The target was a DUF3775 domain-containing protein from Hyphomicrobiales.

Target sequence: MAVLPIDSEELSAILLRLRAIMAREENDVPDPGGNPGDDEVSAALQDLPDDLSREEVVEEIEALNDDQQDALVALCWLGRGDYEAQEWESALAMANERHEGSTAEYLLSHPLVPEQIEEGWEMLRESGELE

Starting nanobody, numbered sequentially rather than by an antibody scheme: QVQLQESGGGLVQPGGSLRLSCAASGSTSSIRIMGWYRQDPGKGRELVALIALNGNIKYAGSVKGRFTISRDNAKNTVYLEMSSLKPEDTAVYYCNAPTLIGDFTPRAFWGQGTQVTVSS

Predicted starting complex, target first:
């Protein structure tokens, strides 16, 4: 059984901010501006404050305790397919063992991390591993 | 690249003790965590215990206080001392070594399993 040290509202907020930073850095998401009469596409990518910065997201992740930061990494690895849901404790243990340097920098270094964390979270929910 | 060999399973009466061993061989430099999962037929594997190079140990709640995990890093071997065994501890016990994996590579090595049966 897996227990996440981050509640679902907090995790959702972190994911939203990560997605926003990844979209602005133009990793794999096209620039939404270009349709002058269609605000729906622009609104999807600009629901967040215009002044959101990478440094603000780093500070948010760094404010989490070590267990919370390790859980984000382990969720990412689940979503990448490195671990199965039943192996959650192994993924979490590995994240703790490899906690070398900034978790925020690790998570922000890969454009697919928000999607991978979301997928890992869904894997835990669907498998019945979450309490 | 890594092979895990379990030993020490068997039949024991309730309240008895067993010691499981798991030796890793092959490309073992990537092994930082070793441990044990167990599985009843038709069910998923569940964690029993993990031990990391940094000394951190995790036990499943159902075995805490009865099982002790340890490792010999020079031999790449992990041990599970099981005491006060109960019928619900009956399972196939699998050795597990999660890996340090970058992008999209195999995740964990598993042994073939060793049967532990606790019955009168």
């Amino acid at each position: 059984m897996a227990v996440l040290p981050i509640d679902s509202e907090e995790l959702s907020a972190i994911l939203l901010r990560l997605r926003a930073i990844m979209a602005r850095e133009e990793n794999d998401v096209p620039d939404p501006g270009g349709n002058p009469g269609d605000d729906e596409v622009s609104a999807a990518l600009q629901d967040l404050p215009d002044d959101l910065s990478r440094e603000e997201v780093v500070e948010e992740i760094e404010a989490l305790n070590d267990d919370q930061q390790d859980a984000l990494v382990a969720l990412c690895w689940l979503g990448r397919g490195d671990y199965e849901a039943q192996e959650w404790e192994s993924a979490l243990a590995m994240a703790n063992e490899r906690h070398e340097g900034s978790t925020a920098e690790y998570l922000l270094s890969h454009p697919l991390v928000p999607e991978q964390i979301e997928e890992g979270w869904e894997m835990l929910r669907e498998s019945g591993e979450l309490e | 690249q890594v092979q895990l060999q379990e030993s020490g399973g068997g039949l024991v009466q309730p309240g008895g003790s067993l010691r499981l061993s798991c030796a890793a061989s092959g490309s073992t430099s990537s092994i930082r965590i070793m441990g044990w999962y167990r599985q009843d037929p038709g069910k998923g594997r569940e964690l029993v215990a993990l031990i990391a190079l940094n000394g951190n140990i995790k036990y499943a709640g159902s075995v805490k206080g009865r099982f002790t995990i340890s490792r010999d890093n020079a031999k790449n071997t992990v041990y599970l001392e099981m005491s006060s065994l109960k019928p619900e501890d009956t399972a196939v016990y699998y050795c597990n070594a999660p890996t340090l994996i970058g992008d999209f590579t195999p995740r964990a090595f598993w042994g073939q399993g060793t049967q532990v049966t606790v019955s009168s």

All structures and effects on binding described here were predicted by computation, and none was measured.

The first mutant combined p.Ile33Phe in the binder's CDR1 with p.Leu100Ile and p.Phe104Leu in CDR3, and according to the model it likely diminished binding. In the starting design, Ile33 had rested against target Ala93, Met94 and Glu97, and Leu100 against target Arg98, while Phe104 only grazed the target. The mutant could not be placed reliably, so its contacts were unknown. A phenyl ring may have been too bulky at position 33, but no substitution could be singled out. The starting design remained the reference, the best design so far.

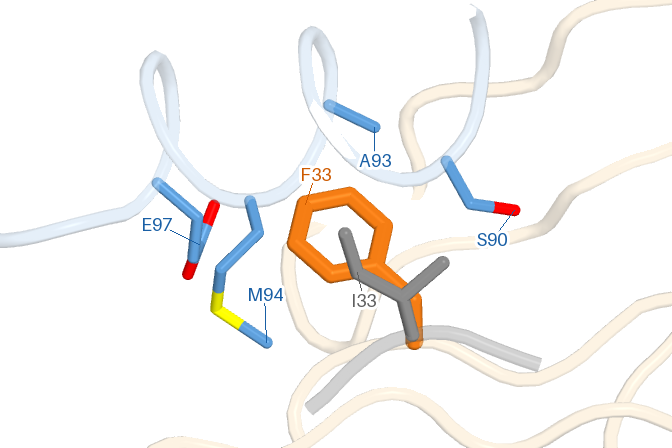
Close-up of p.Ile33Phe with target Ser90, Ala93, Met94 and Glu97, showing the old side chain in gray, the new one in orange and target residues in blue. Here and below, any dashes link polar atoms that lie close in one sampled model; the text follows the consensus of the predictions, so the two can differ.

With p.Thr99Gly in CDR3, predicted engagement with the target remained about steady. Thr99 had only brushed target Tyr83 and Met94, and glycine still brushed Met94, suggesting that the side chain had contributed little. Binder Phe104 gained contacts with target Trp77, Arg80 and Tyr106, while binder Leu50 lost its contact with target Ser90. These changes brought no clear advantage, and the substitution was not kept.

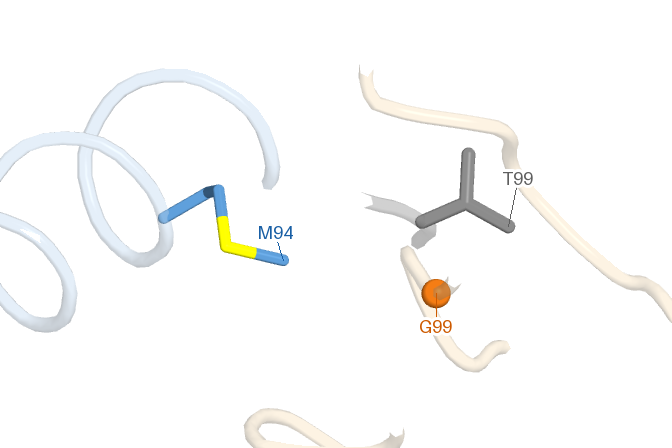
Close-up of p.Thr99Gly beside target Met94.

For binding to the target, p.Pro98Asn in CDR3 was predicted to be highly beneficial. Proline had lain against target Tyr83 and Ser90, whereas asparagine formed a hydrogen bond to Tyr83, a loop residue. The binder also shifted on the target: its Leu100 reached target Trp77, and the backbone of its Phe104 hydrogen-bonded to target Arg80, although its Asp103 came near the like-charged target Glu100. The gain plausibly reflected both the new polar bond and the repositioning that followed removal of the rigid proline. This mutant became the reference.

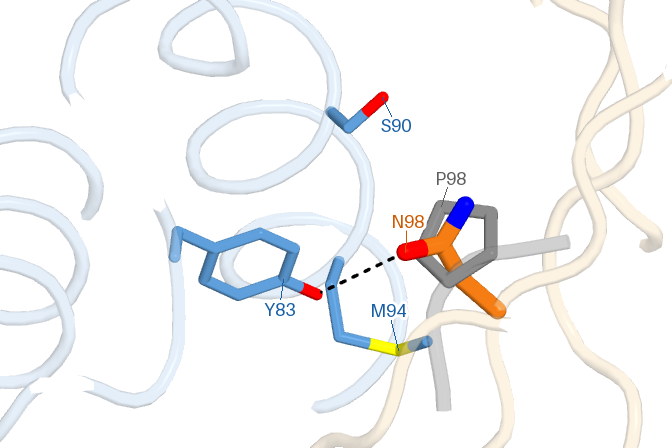
Close-up of p.Pro98Asn with target Tyr83, Ser90 and Met94.

The calculations indicated that p.Leu53Ser and p.Lys58Tyr in CDR2, together with p.Phe104Gly in CDR3, disfavored complex formation. Ser53 kept the backbone hydrogen bond to target Glu97 and added another through its hydroxyl. Tyr58 leaned on target Ala93, where lysine had skimmed target Glu89. Gly104 exchanged ring packing on target Tyr106 and a backbone bond to target Arg80 for a backbone bond to Tyr106. Losing the ring, or a positive charge near an acidic surface, may have outweighed the new contacts. The reference was unchanged.

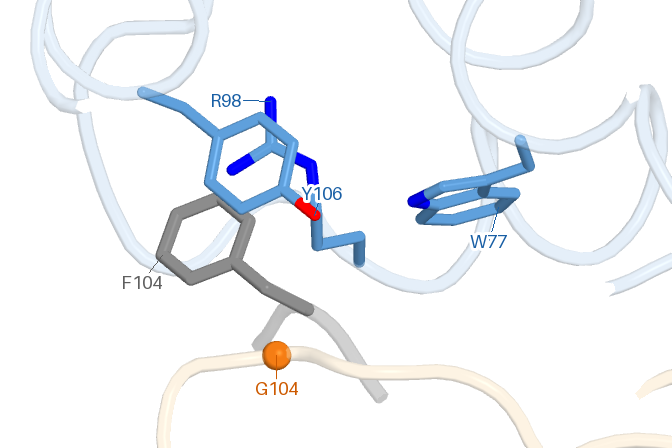
Close-up of p.Phe104Gly with target Trp77, Arg98 and Tyr106.

According to the model, p.Ile33Thr in CDR1 likely diminished binding. Threonine still lay against target Ala93 and Met94 but no longer reached Glu97, and a new contact between binder Asn98 and target Met94 did not compensate. Threonine is branched like isoleucine but shorter and polar, so this single substitution suggested that the helical patch preferred a fully nonpolar partner. Ile33 was retained.

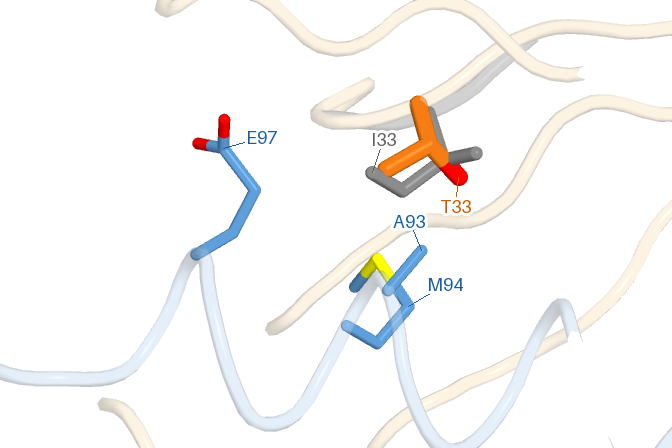
Close-up of p.Ile33Thr with target Ala93, Met94 and Glu97.

The p.Ala108Pro mutant's modelled engagement with the target was essentially unchanged. Ala108, late in CDR3, had made no consistent contact, whereas proline settled against target Tyr83. The extra contact apparently added too little to matter, and the substitution was not carried forward.

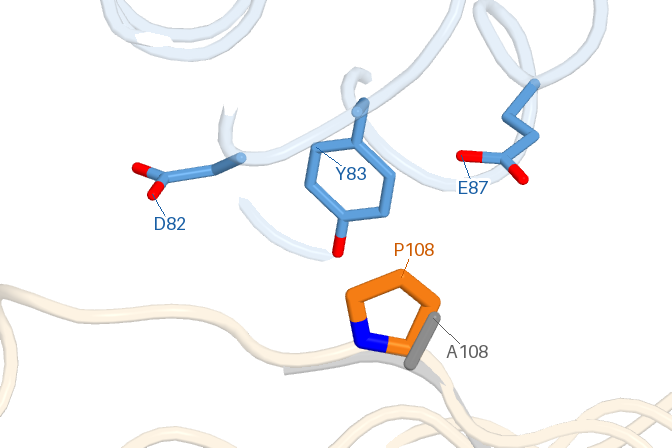
Close-up of p.Ala108Pro with target Asp82, Tyr83 and Glu87.

The combination of p.Ala52Gln and p.Leu53Ser in CDR2 with p.Phe104Gly in CDR3 was beneficial for predicted binding. Ala52 had simply touched target Glu97, but the longer glutamine lay against target Ala93 and hydrogen-bonded to target Asn96 and Glu97. Ser53 again added a bond to Glu97, while binder Asn54 lost its bonds to both residues. Gly104 kept only glancing contacts, and binder Ile33, Leu50 and Asn98 gained packing on target Ser90, Ala93 and Tyr83, respectively.

The same substitutions at 53 and 104 had fared worse alongside p.Lys58Tyr, so the difference presumably came from adding Gln52, keeping Lys58, or both. This mutant became the reference, carrying all three substitutions in addition to p.Pro98Asn.

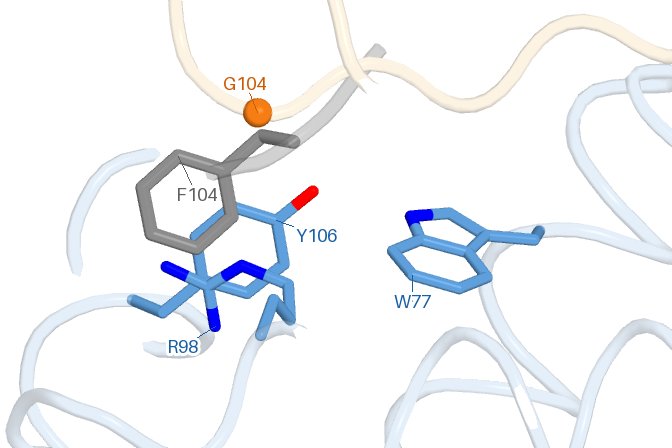
Close-up of p.Phe104Gly in this mutant, with target Trp77, Arg98 and Tyr106.

In the calculations, p.Leu50Tyr in CDR2 with p.Thr105Val and p.Pro106Val in CDR3 disfavored complex formation. Tyr50 kept leucine's contacts with target Glu89 and Ala93, Val106 kept proline's with target Trp77, Asp82 and Tyr83, and Val105 lost only a faint contact with target Arg80. Binder Ile33 and Leu100 parted from target Ser90 and Met94, respectively, but the gains included a salt bridge from binder Asp103 to target Arg98. These mixed changes did not clearly explain the decline, and the mutant was set aside.

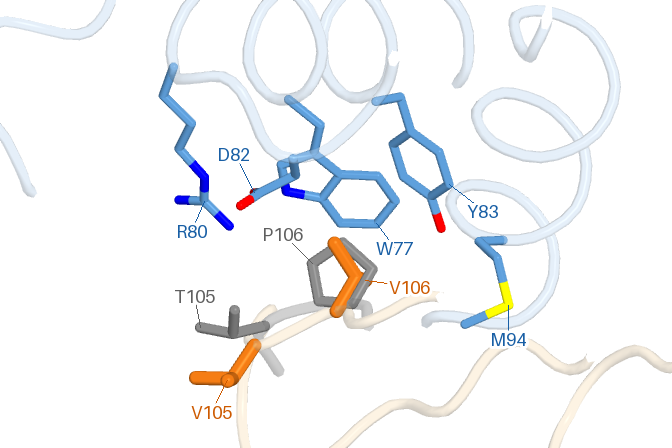
Close-up of p.Pro106Val and p.Thr105Val with target Trp77, Arg80, Asp82, Tyr83 and Met94.

Judging from the model, p.Leu50Val in CDR2 with p.Asn98Asp and p.Thr99Tyr in CDR3 likely diminished binding greatly. No dependable arrangement of the complex emerged. In the reference, Asn98 had bonded to target Tyr83 and nestled against it and Met94. Aspartate has a similar shape but lacks the amide donor and brings a negative charge to an acidic target, which was one possible cause among three simultaneous changes. None was kept.

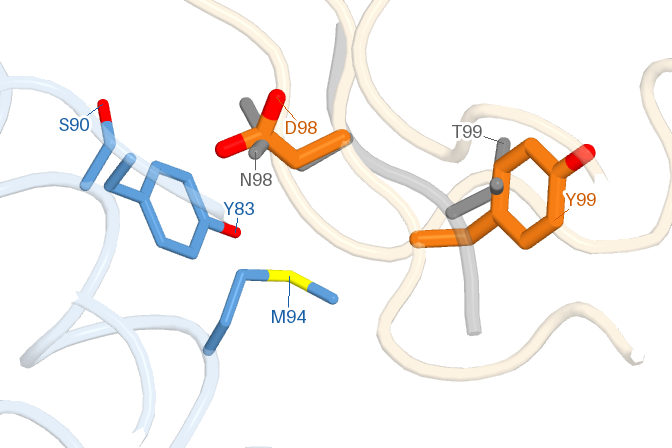
Close-up of p.Asn98Asp and p.Thr99Tyr, laid onto the reference pose, with target Tyr83, Ser90 and Met94.

With p.Arg32Asn in CDR1, engagement with the target was expected to hold about steady. Asparagine lay against target Met94 and Glu97 just as arginine had, suggesting that neither length nor positive charge was essential here. The reference kept Arg32.

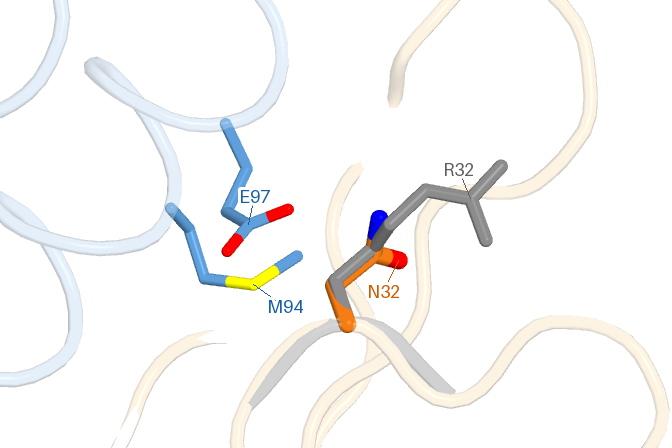
Close-up of p.Arg32Asn with target Met94 and Glu97.

For predicted binding, p.Arg32Thr and p.Ile33Ala in CDR1 with p.Asp103Ser in CDR3 were very harmful. The model found no trustworthy placement for this mutant. Ile33 had spanned target Ser90, Ala93, Met94 and Glu97, a surface that alanine could hardly cover. Position 32 had tolerated a smaller residue and Asp103 had only grazed target Tyr106, so truncation at 33 was the likeliest cause, although it was not isolated. The reference stood.

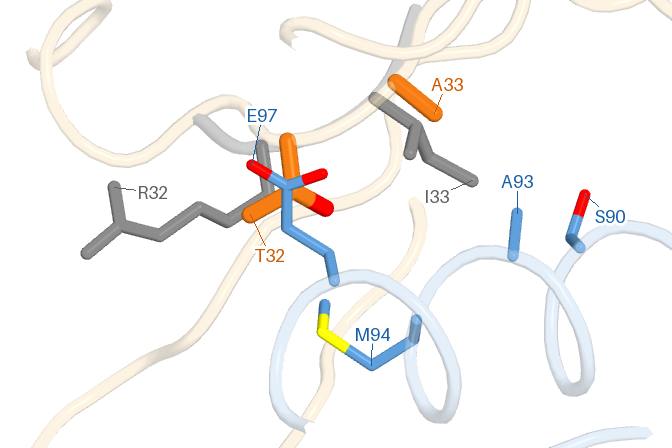
Close-up of p.Ile33Ala and p.Arg32Thr with target Ser90, Ala93, Met94 and Glu97.

The calculations indicated that p.Ile33Ser, p.Gln52His and p.Pro106Leu, one in each CDR, strongly disfavored complex formation. The new contacts could not be determined with confidence. Ile33 and Gln52 had both met the target helix around Ala93 and Glu97, and Pro106 had fitted against target Trp77, Asp82 and Tyr83. A small polar residue at 33 resembled the earlier threonine, but disturbing the other two sites may also have mattered. The mutant was discarded.

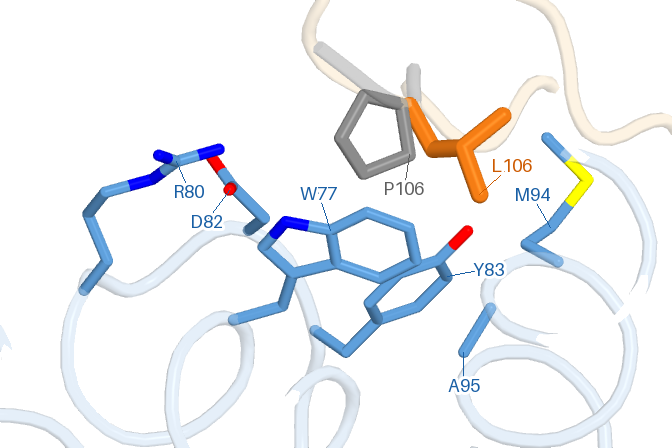
Close-up of p.Pro106Leu, laid onto the reference pose, with target residues including Trp77, Asp82 and Tyr83.

According to the model, p.Gln52Leu in CDR2 with p.Asn98Pro and p.Thr105Ile in CDR3 likely weakened binding severely. Again no reliable complex was obtained. Leucine and proline side chains could not have supplied the hydrogen bonds that Gln52 made to target Asn96 and Glu97 and that Asn98 made to target Tyr83. Restoring proline reversed an earlier large gain and was therefore a probable contributor. The reference was retained.

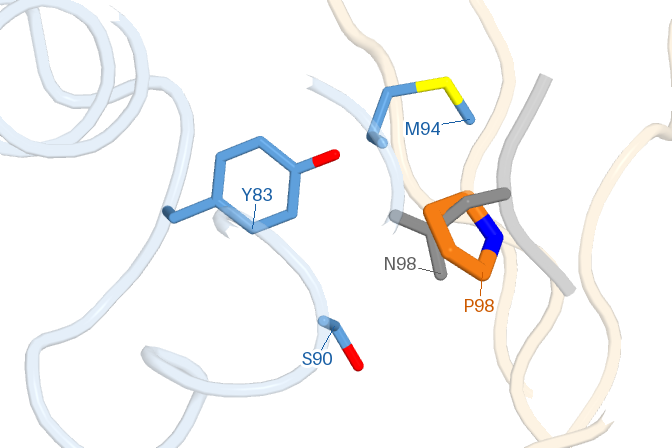
Close-up of p.Asn98Pro with target Tyr83, Ser90 and Met94.

The p.Asn98Leu mutant's predicted engagement with the target faded sharply. Leucine at this CDR3 position contacted target Tyr83, Ser90 and Met94 but could not hydrogen-bond to Tyr83. Binder Ile33, Leu50 and Pro106 also lost contact with target Ser90, Glu89 and Asp82, respectively. Because leucine roughly matches asparagine in shape, the result suggested that the polar amide mattered more than filling the space, perhaps by helping to seat the binder. Asn98 was kept.

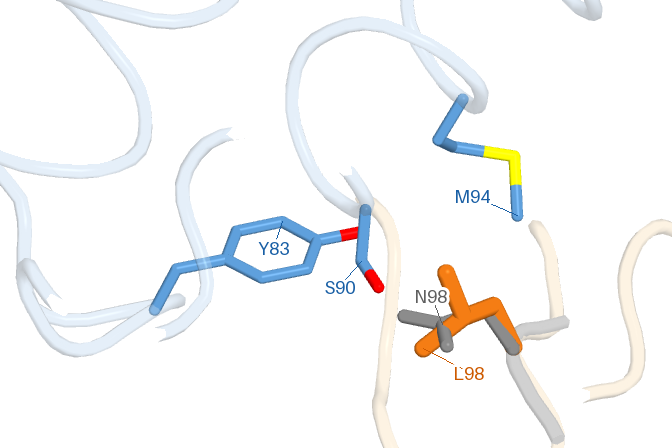
Close-up of p.Asn98Leu with target Tyr83, Ser90 and Met94.

For binding to the target, p.Arg32Tyr, p.Leu50Arg and p.Leu100Phe, one in each CDR, were computed to be very harmful. Tyr32 preserved the contacts with target Met94 and Glu97, and Phe100 added target Trp77 to Met94 and Arg98. Arg50 kept target Ala93 but lost Glu89, forming no salt bridge despite their opposite charges. Binder Ile33, Tyr37 and Asn98 lost packing on target Ser90, Glu87 and Tyr83, respectively, although binder Trp110 gained a hydrogen bond to Glu87. The bulkier groups may together have unsettled their neighbors, and none was adopted.

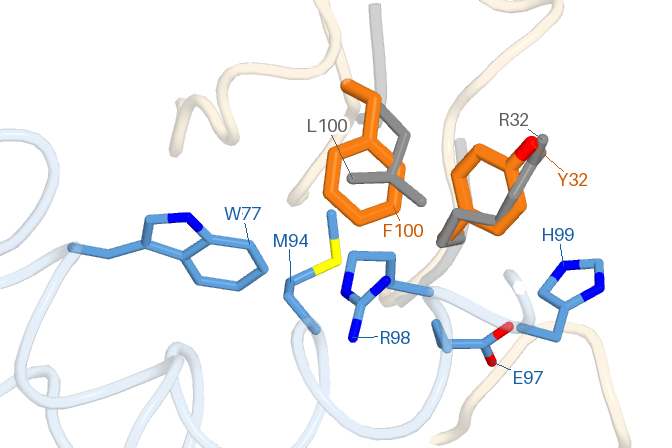
Close-up of p.Leu100Phe and p.Arg32Tyr with target Trp77, Met94, Glu97, Arg98 and His99.

The calculations indicated that p.Arg32Lys and p.Ile33Val in CDR1 with p.Gln52Leu in CDR2 were roughly neutral toward complex formation. Lys32 kept arginine's contacts, and Val33 held target Ala93, Met94 and Glu97 while losing Ser90. Leu52 gave up glutamine's hydrogen bonds but lay against target Ala93 and Asn96. Binder Tyr37 and the binder's own Asn96 gained hydrogen bonds to target Ser90, possibly offsetting these losses and some reduced packing by binder Leu50 and Asn98. The Gln52 bonds thus seemed dispensable in this setting, and the reference was not replaced.

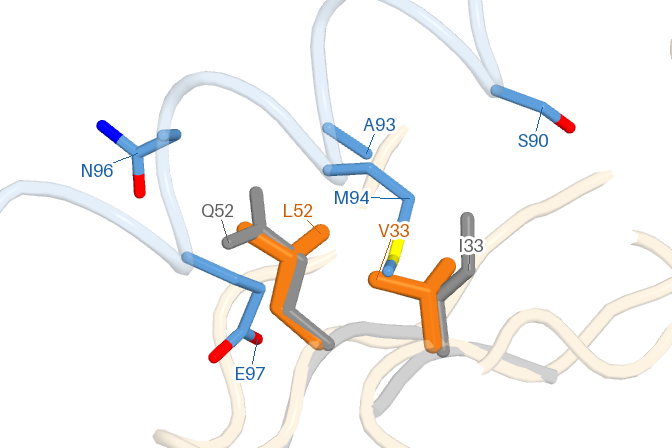
Close-up of p.Ile33Val and p.Gln52Leu with target Ser90, Ala93, Met94, Asn96 and Glu97.

The best design overall carried p.Ala52Gln, p.Leu53Ser, p.Pro98Asn and p.Phe104Gly. Its interface was modelled with confidence, and its predicted binding was far better than that of the starting nanobody.

Final sequence: QVQLQESGGGLVQPGGSLRLSCAASGSTSSIRIMGWYRQDPGKGRELVALIQSNGNIKYAGSVKGRFTISRDNAKNTVYLEMSSLKPEDTAVYYCNANTLIGDGTPRAFWGQGTQVTVSS

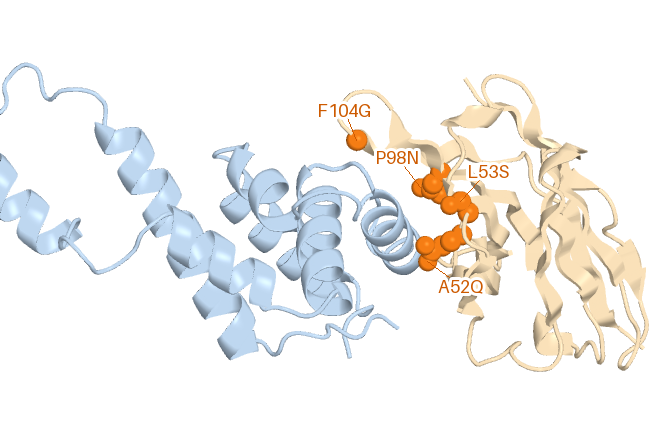
The whole final complex, with the target in pale blue, the binder in pale orange and the side chains that differ from the start as orange spheres.

Taken together, the predictions favored a binder that covered the target's helical face from Glu89 to Arg98 and hydrogen-bonded to the neighboring loop at Tyr83. The clearest preferences were for asparagine's neutral amide at binder position 98 and a branched aliphatic residue at 33, namely isoleucine or, in one combination, valine. In CDR2, Gln52 and Ser53 supplied hydrogen bonds around target Asn96 and Glu97, although neither was tested alone and leucine could serve at 52 in one setting. Binder Leu50, Leu100 and Pro106 provided nonpolar packing, supported by framework Tyr37, Leu47 and Trp110 around target Glu87, Glu89 and Ser90. Binder positions 32, 99 and 108 each tolerated a single substitution without gain.

The predictions argued against leucine or proline at binder position 98 and threonine at 33. Less certainly, because these came only in combinations, they also disfavored aspartate at 98, very small or aromatic residues at 33, and the replacements tried at 50, 100 and 106. Added contacts alone did not reliably improve predicted binding, particularly when packing elsewhere was lost.